Our target was an HTH LytTR-type domain-containing protein from Cytophagales, or possibly just one domain of it. The site lay along a short strand, the loops around it, and the end of the C-terminal helix.

Here is the target sequence: MNHFSLSQHPGVHIGAHTRVQITEIVYCEGDRNYTHVHFVRRPKLTLSVTMRVLHERLGEQGFLRISRSAVVNLDYIAHYDSRQVILRNGLALPIARRRRKQVQSALESIF

And here is the nanobody we started from: QVQLQESGGGLVQPGGSLRLSCAASGTTKGFKAAGWYRQAPGKERELVASIGVLGIKIYAESVEGRFTISRDNVKNTLYLQMNSLKPEDTAMYYCRDEWRQSWGQGTQVTVSS

Backbone model:
Amino acid sequence: MNHFSLSQHPGVHIGAHTRVQITEIVYCEGDRNYTHVHFVRRPKLTLSVTMRVLHERLGEQGFLRISRSAVVNLDYIAHYDSRQVILRNGLALPIARRRRKQVQSALESIF
Amino acid sequence: QVQLQESGGGLVQPGGSLRLSCAASGTTKGFKAAGWYRQAPGKERELVASIGVLGIKIYAESVEGRFTISRDNVKNTLYLQMNSLKPEDTAMYYCRDEWRQSWGQGTQVTVSS
Repeated sequence: MNHFSLSQHPGVHIGAHTRVQITEIVYCEGDRNYTHVHFVRRPKLTLSVTMRVLHERLGEQGFLRISRSAVVNLDYIAHYDSRQVILRNGLALPIARRRRKQVQSALESIF
Repeated sequence: QVQLQESGGGLVQPGGSLRLSCAASGTTKGFKAAGWYRQAPGKERELVASIGVLGIKIYAESVEGRFTISRDNVKNTLYLQMNSLKPEDTAMYYCRDEWRQSWGQGTQVTVSS
């Protein structure tokens, strides 16, 4: 399921010979040394890289880390409050308590 | 504060087209995350199309390839172009400003011979 080579460029290399378009990624979920990439229309992909490494590869300007275990594509945020982000698919993801001011500031500067 | 007003609904034959508009008043910032939803009689309201703050569009499977969401933030207006309409597209259509969690009042679309 990792052969998403639709002759489309630029894709982003996320590991294990996998290139995807940023528009396909909804959020990434961290699990120790693994990261689960959640997509709009295909099964999640599990990579043996840390959240920090993956966030760096995705380019930090379109993605926001909201907790130790979650990095979110800004374009998929529907709204937020002081404790959580609600995605356009209805999913709620908590914002880590120690990141709330940082996350709030980042979202206000973009929207 | 923000008020949303849909227009452009009506009666149309199968295969026809309509363009829905949703005008936002009470703001100068336009639409960010926004969407179109529909509700047919006896059914739950469902997402039809969504556009994110950076412009990524998502469509319900049943309308993909036929409907196009867009926005014009100079005019503070969200659009839904609906082509190749089918009887199952008959519903009340609602505009939503996701960022502000505001709904419009709806506009009726009826596709019937």

Numbering runs sequentially along each chain, without an antibody scheme. Every structure and outcome I describe came from a prediction of the interface, and none was measured at the bench.

At the start, the binder's CDR2 lay against target Asp75, Tyr76 and Arg88, while CDR3 met the strand from target Ala78 to Tyr80. Each candidate was built from, and compared with, the best design so far, which I'll call the reference.

We began in CDR2 with p.Ile51Ser, at an isoleucine that only grazed target Arg88. Predicted affinity was lower, and the complex could not be placed with confidence. So slight a contact hardly explains that; the isoleucine may have supported the loop from within.

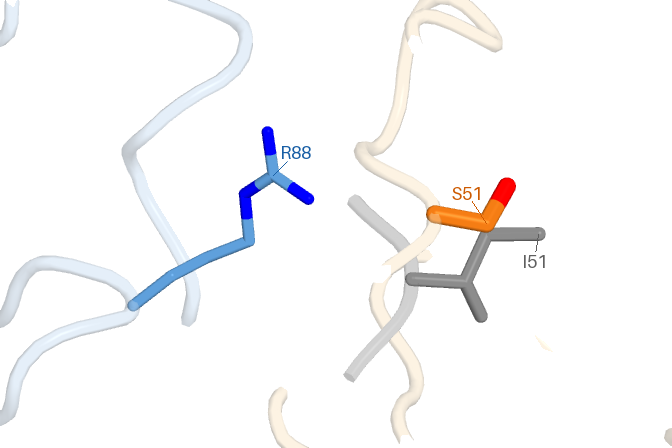
Binder p.Ile51Ser is shown near target Arg88, with the old side chain gray, the new one orange and the target's residues blue. These views use one predicted model apiece and draw its polar contacts as dashes; the text counts only contacts that most of the models share.

Next came p.Gly55Arg, where the CDR2 glycine made a backbone hydrogen bond to target Asp75. This candidate scored below the reference. The bond survived, but arginine formed no salt bridge with the aspartate. Perhaps the turn needed a backbone shape that glycine adopts most easily.

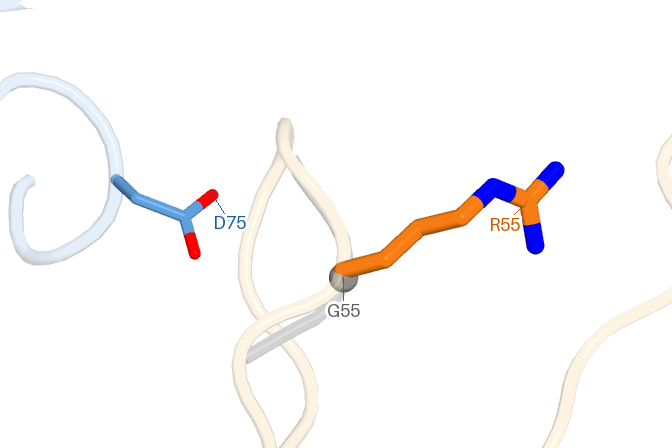
Binder p.Gly55Arg is shown with target Asp75.

Two CDR2 substitutions then arrived together, p.Leu54His and p.Lys57Thr. The leucine rested against target Asp75 and made a backbone hydrogen bond to it, while the lysine had no lasting partner. The pair was predicted to bind more tightly and became the reference. His54 kept those contacts and also reached target Leu74, and binder Glu98 gained a backbone hydrogen bond to target His79. Thr57 found no steady contact. A polar ring may have suited a spot between a leucine and an aspartate, but neither substitution was tested alone.

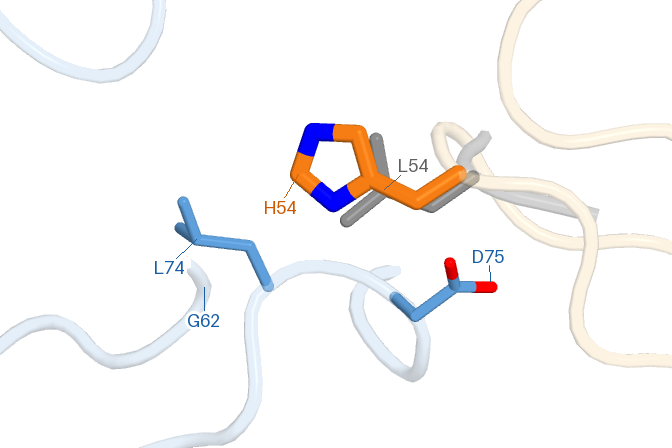
Binder p.Leu54His is shown with target Gly62, Leu74 and Asp75.

Now consider p.Ile56Tyr. This CDR2 isoleucine nestled among target Thr23, Asp75 and Tyr76, with backbone hydrogen bonds to Asp75 and Arg88. Predicted affinity was far lower, and no reliable arrangement emerged. The aromatic ring was probably too large for the niche.

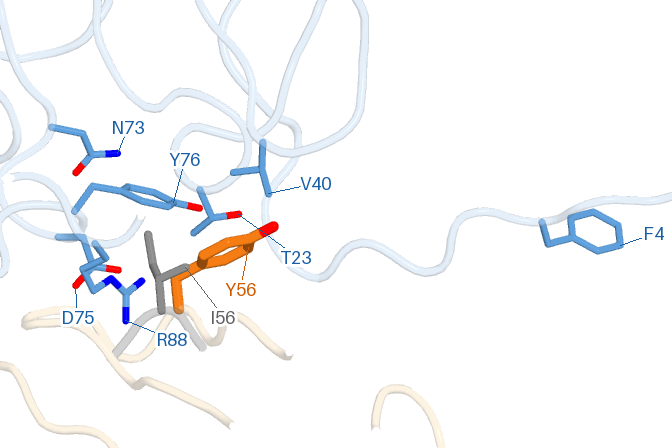
Binder p.Ile56Tyr is shown among target residues including Thr23, Asp75, Tyr76 and Arg88.

Another candidate combined p.Phe31Leu in CDR1 with p.Gly52Leu in CDR2. The phenylalanine had no consistent target contact, and the glycine just brushed target Asp75 and Arg88. It scored far below the reference, with its docking uncertain. Leucine may have crowded the space at position 52, though losing the phenylalanine could also have unsettled CDR1.

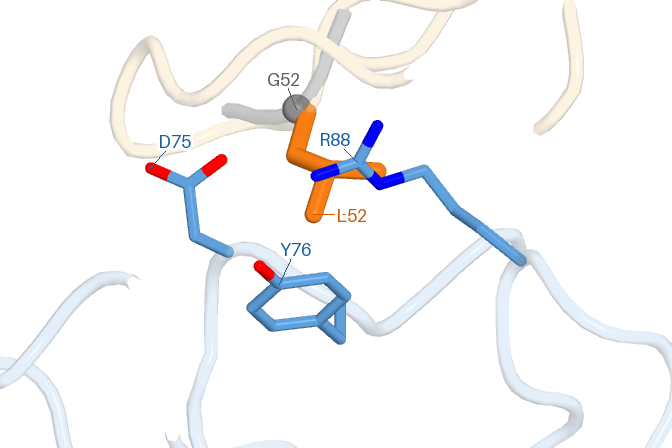
Binder p.Gly52Leu is laid onto the earlier pose beside target Asp75, Tyr76 and Arg88.

In CDR1, p.Lys29Trp replaced a lysine that skimmed target Phe111. Predicted affinity was about the same, so the reference stood. Tryptophan also only skimmed Phe111, suggesting that the rings never came together closely enough to matter.

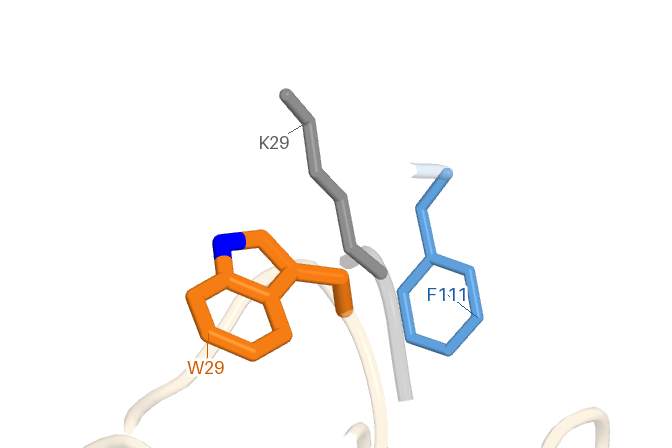
Binder p.Lys29Trp is shown beside target Phe111.

Back in CDR2, p.Ile51Pro came with p.Thr57Val. The isoleucine lay at the fringe of target Arg88, and the threonine had no regular partner. This candidate was predicted to bind far more weakly and had no dependable pose. Proline, which restricts the backbone and lacks an amide hydrogen, may have distorted the base of the loop, but valine's share is unknown.

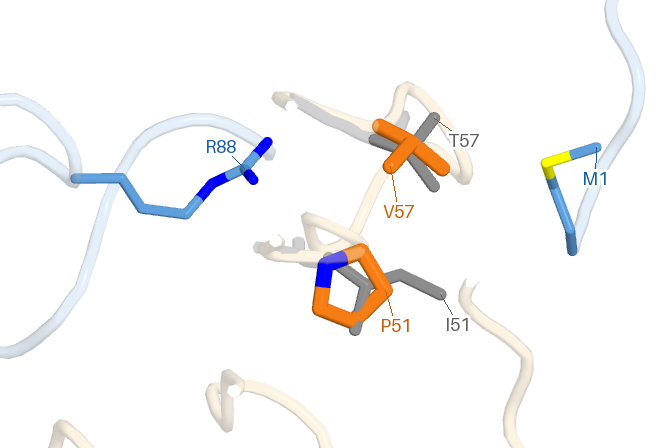
Binder p.Ile51Pro and p.Thr57Val are laid onto the earlier pose with target Met1 and Arg88.

Over in CDR3 we had p.Trp99Tyr. In the reference, tryptophan leaned on target Tyr80 and bonded backbone to backbone with target Ala78. The candidate scored about level and was not kept. Tyrosine preserved those contacts, reached target Phe111 and made a backbone hydrogen bond to target His79, while binder Glu98 lost its own bond to His79. The gains and losses may have cancelled.

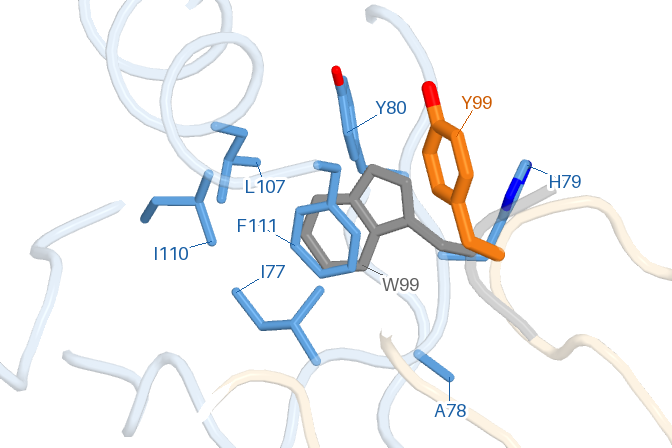
Binder p.Trp99Tyr is shown with target residues including Ala78, His79, Tyr80 and Phe111.

With p.Ile56Thr, we returned to the isoleucine cradled by target Thr23, Asp75 and Tyr76. Predicted affinity was lower. Yet threonine retained the contacts and even added a hydrogen bond to Asp75. The new bond probably could not repay the loss of buried nonpolar surface. Taken with the tyrosine result, this suggested a niche sensitive to both size and polarity.

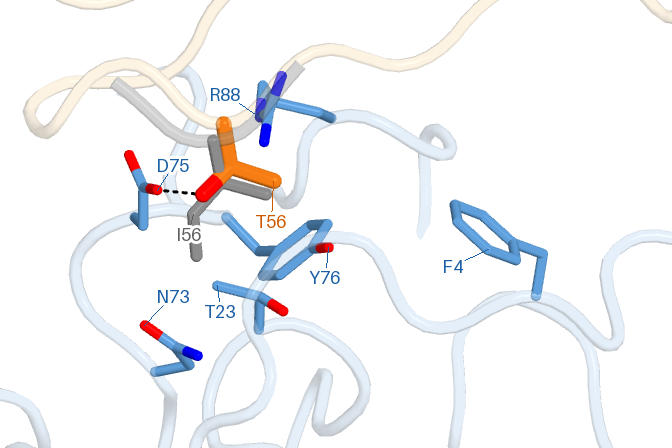
Binder p.Ile56Thr is shown among target residues including Thr23, Asp75 and Tyr76.

Next door, p.Thr57Gly removed a side chain with no stable hold on the target. Predicted affinity was essentially unchanged, and threonine stayed. Glycine lightly touched target Arg88, while binder Ile56 lost contact with target Tyr76. The side chain at 57 seemed to contribute little.

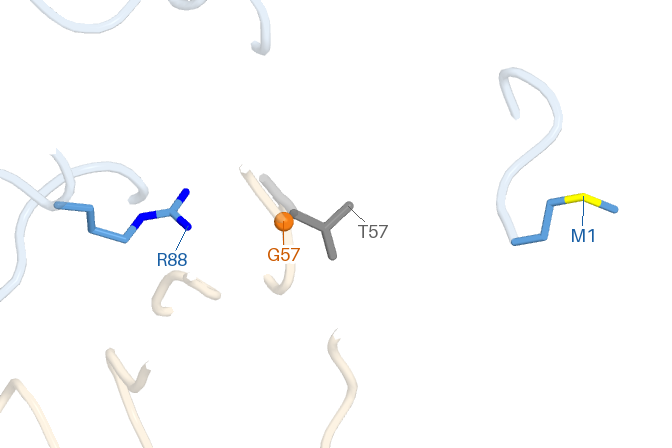
Binder p.Thr57Gly is shown with target Met1 and Arg88.

Then came p.Trp99Phe, at the CDR3 tryptophan that met target Ala78 and Tyr80. It scored above the reference and was carried forward. Phenylalanine kept those contacts, added target Phe111 and made a backbone hydrogen bond to target His79 as binder Glu98 gave one up. Tyrosine had done the same, so contacts alone don't explain the difference. Possibly this patch preferred a side chain with no polar group.

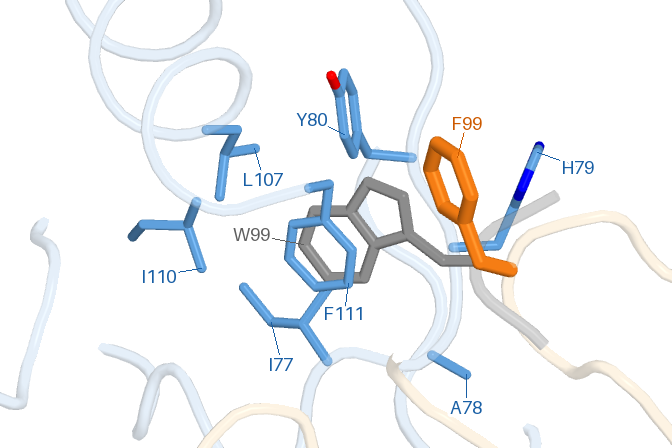
Binder p.Trp99Phe is shown with target residues including Ala78, His79, Tyr80 and Phe111.

The following candidate paired p.Ile51Trp with p.His54Lys in CDR2. The isoleucine scarcely reached target Arg88, whereas the histidine lay against target Leu74 and Asp75. Predicted affinity was far lower, with no trustworthy model of the complex. Tryptophan may have overfilled the base of the loop, or lysine may have fitted poorly in place of the ring; we cannot separate them.

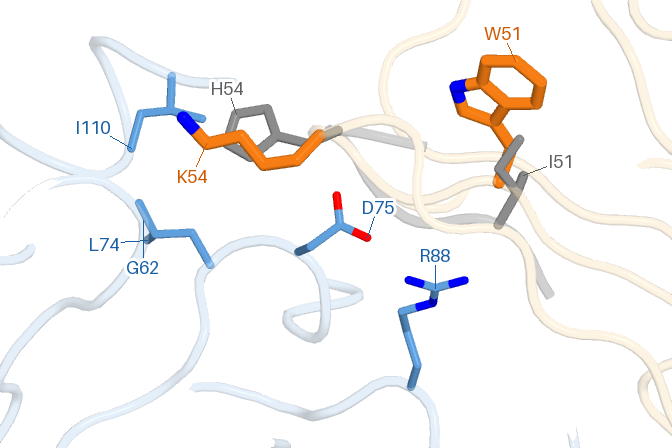
Binder p.Ile51Trp and p.His54Lys are shown with target residues including Leu74, Asp75 and Arg88.

Also in CDR2, p.Gly52Leu was joined by p.Tyr59Thr. The glycine sat at the edge of target Asp75 and Arg88, and the tyrosine had a backbone hydrogen bond to target Arg41. The pair was predicted to bind far more weakly, and its placement was unresolved. Both candidates carrying Leu52 had now fared badly, which pointed toward crowding there, although each carried another substitution.

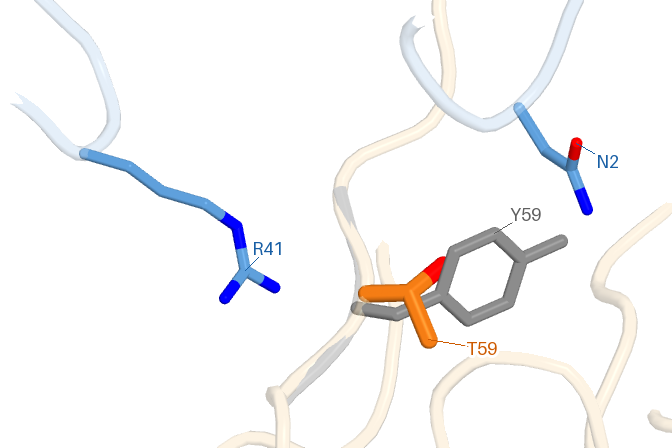
Binder p.Tyr59Thr is laid onto the earlier pose with target Asn2 and Arg41.

What about p.Gly55Glu, at the glycine whose backbone bonded to target Asp75? It scored below the reference. That bond persisted, but binder Ser50 lost its backbone hydrogen bond to target Arg88. You might suspect repulsion from the aspartate, but positively charged arginine had also scored lower. Losing glycine's conformational freedom would account for both.

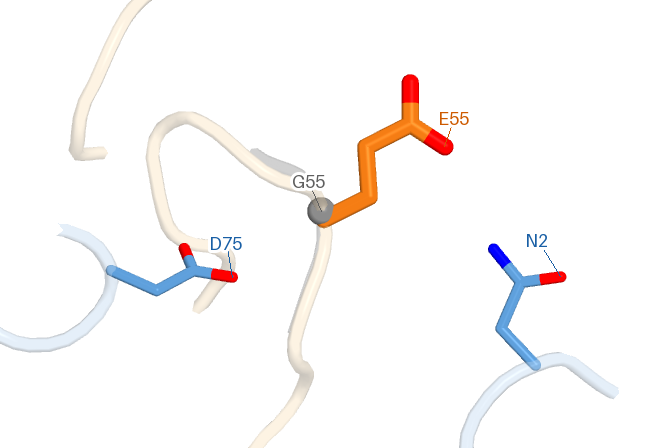
Binder p.Gly55Glu is shown with target Asn2 and Asp75.

In CDR3, p.Phe99Ile replaced the ring lying against target Tyr80 and Phe111. Predicted affinity was higher, and this became the reference. Isoleucine kept the backbone hydrogen bonds to target Ala78 and His79 and still touched Phe111, though no longer Tyr80. Elsewhere, binder Val53 gained contact with target Leu74, and binder Ile58 lost target Val40. A compact hydrophobic side chain may have let the whole interface settle a little differently.

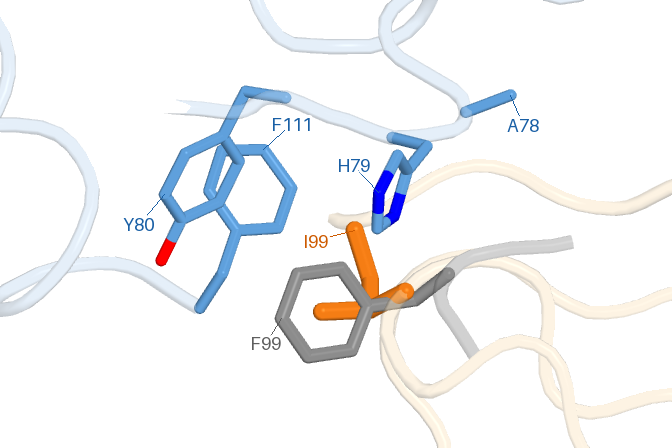
Binder p.Phe99Ile is shown with target Ala78, His79, Tyr80 and Phe111.

In CDR1, p.Ala33Thr changed an alanine resting on target Ala78. The candidate scored about even with the reference and was not adopted. Threonine kept that contact, touched target Ile77 and Arg88, and hydrogen-bonded to the Ile77 backbone. The cost of stripping water from its hydroxyl may have offset those additions.

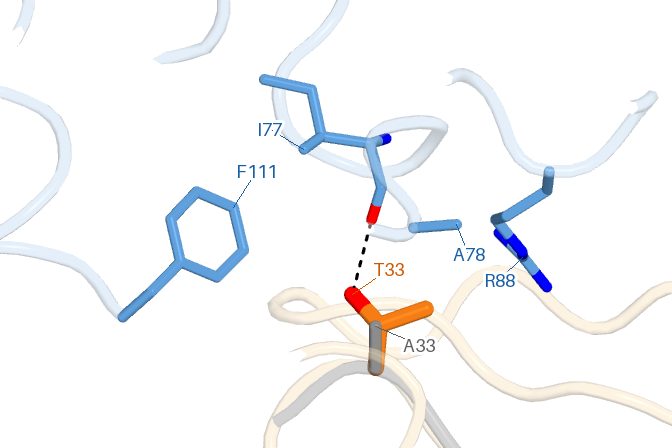
Binder p.Ala33Thr is shown with target Ile77, Ala78, Arg88 and Phe111.

Then p.Ile99Asp replaced the CDR3 isoleucine that touched target Phe111 and bonded through its backbone to the strand. This candidate was predicted to bind far more weakly, and no convincing pose was found. Burying a charge against that nonpolar patch was probably too costly.

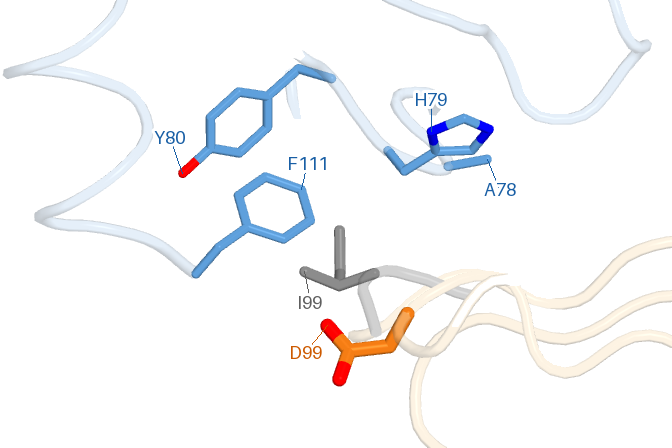
Binder p.Ile99Asp is shown with target Ala78, His79, Tyr80 and Phe111.

The best design overall therefore carried p.Leu54His, p.Lys57Thr and p.Trp99Ile, the last reached by way of phenylalanine. It scored far above the starting nanobody, and its interface was predicted with confidence.

Here is its sequence: QVQLQESGGGLVQPGGSLRLSCAASGTTKGFKAAGWYRQAPGKERELVASIGVHGITIYAESVEGRFTISRDNVKNTLYLQMNSLKPEDTAMYYCRDEIRQSWGQGTQVTVSS

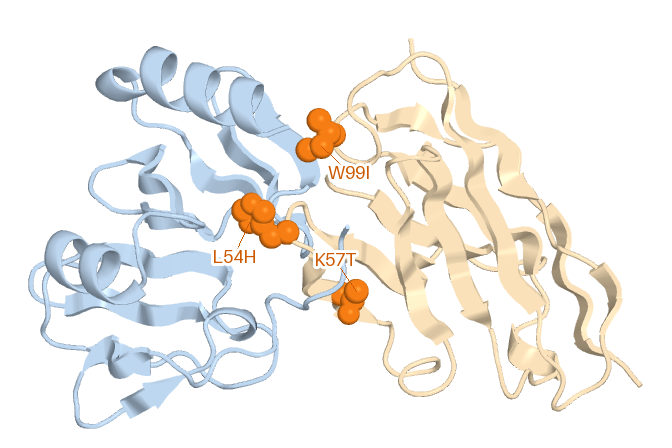
The whole final complex is shown with the target pale blue, the binder pale orange and the side chains that differ from the start as orange spheres.

So what did this target want? The predictions favored a CDR2 whose backbone, from binder Val53 to Ile56, hydrogen-bonded to target Asp75. They favored glycine at binder position 55, a medium-sized hydrophobic side chain at 56, and isoleucine retained at 51. Histidine at 54 and glycine at 52 also belonged to that pattern, though the evidence came only from paired substitutions. In CDR3, they favored a nonpolar side chain at 99, with isoleucine the best of those tried, touching target Phe111 while the backbone paired with the strand at Ala78.

They disfavored charged replacements for binder Gly55, a bulky ring or a small polar group at 56, and aspartate at 99. The single substitutions tried at 29, 33 and 57 made little difference. And an added hydrogen bond, at either 33 or 56, was not enough to raise predicted affinity.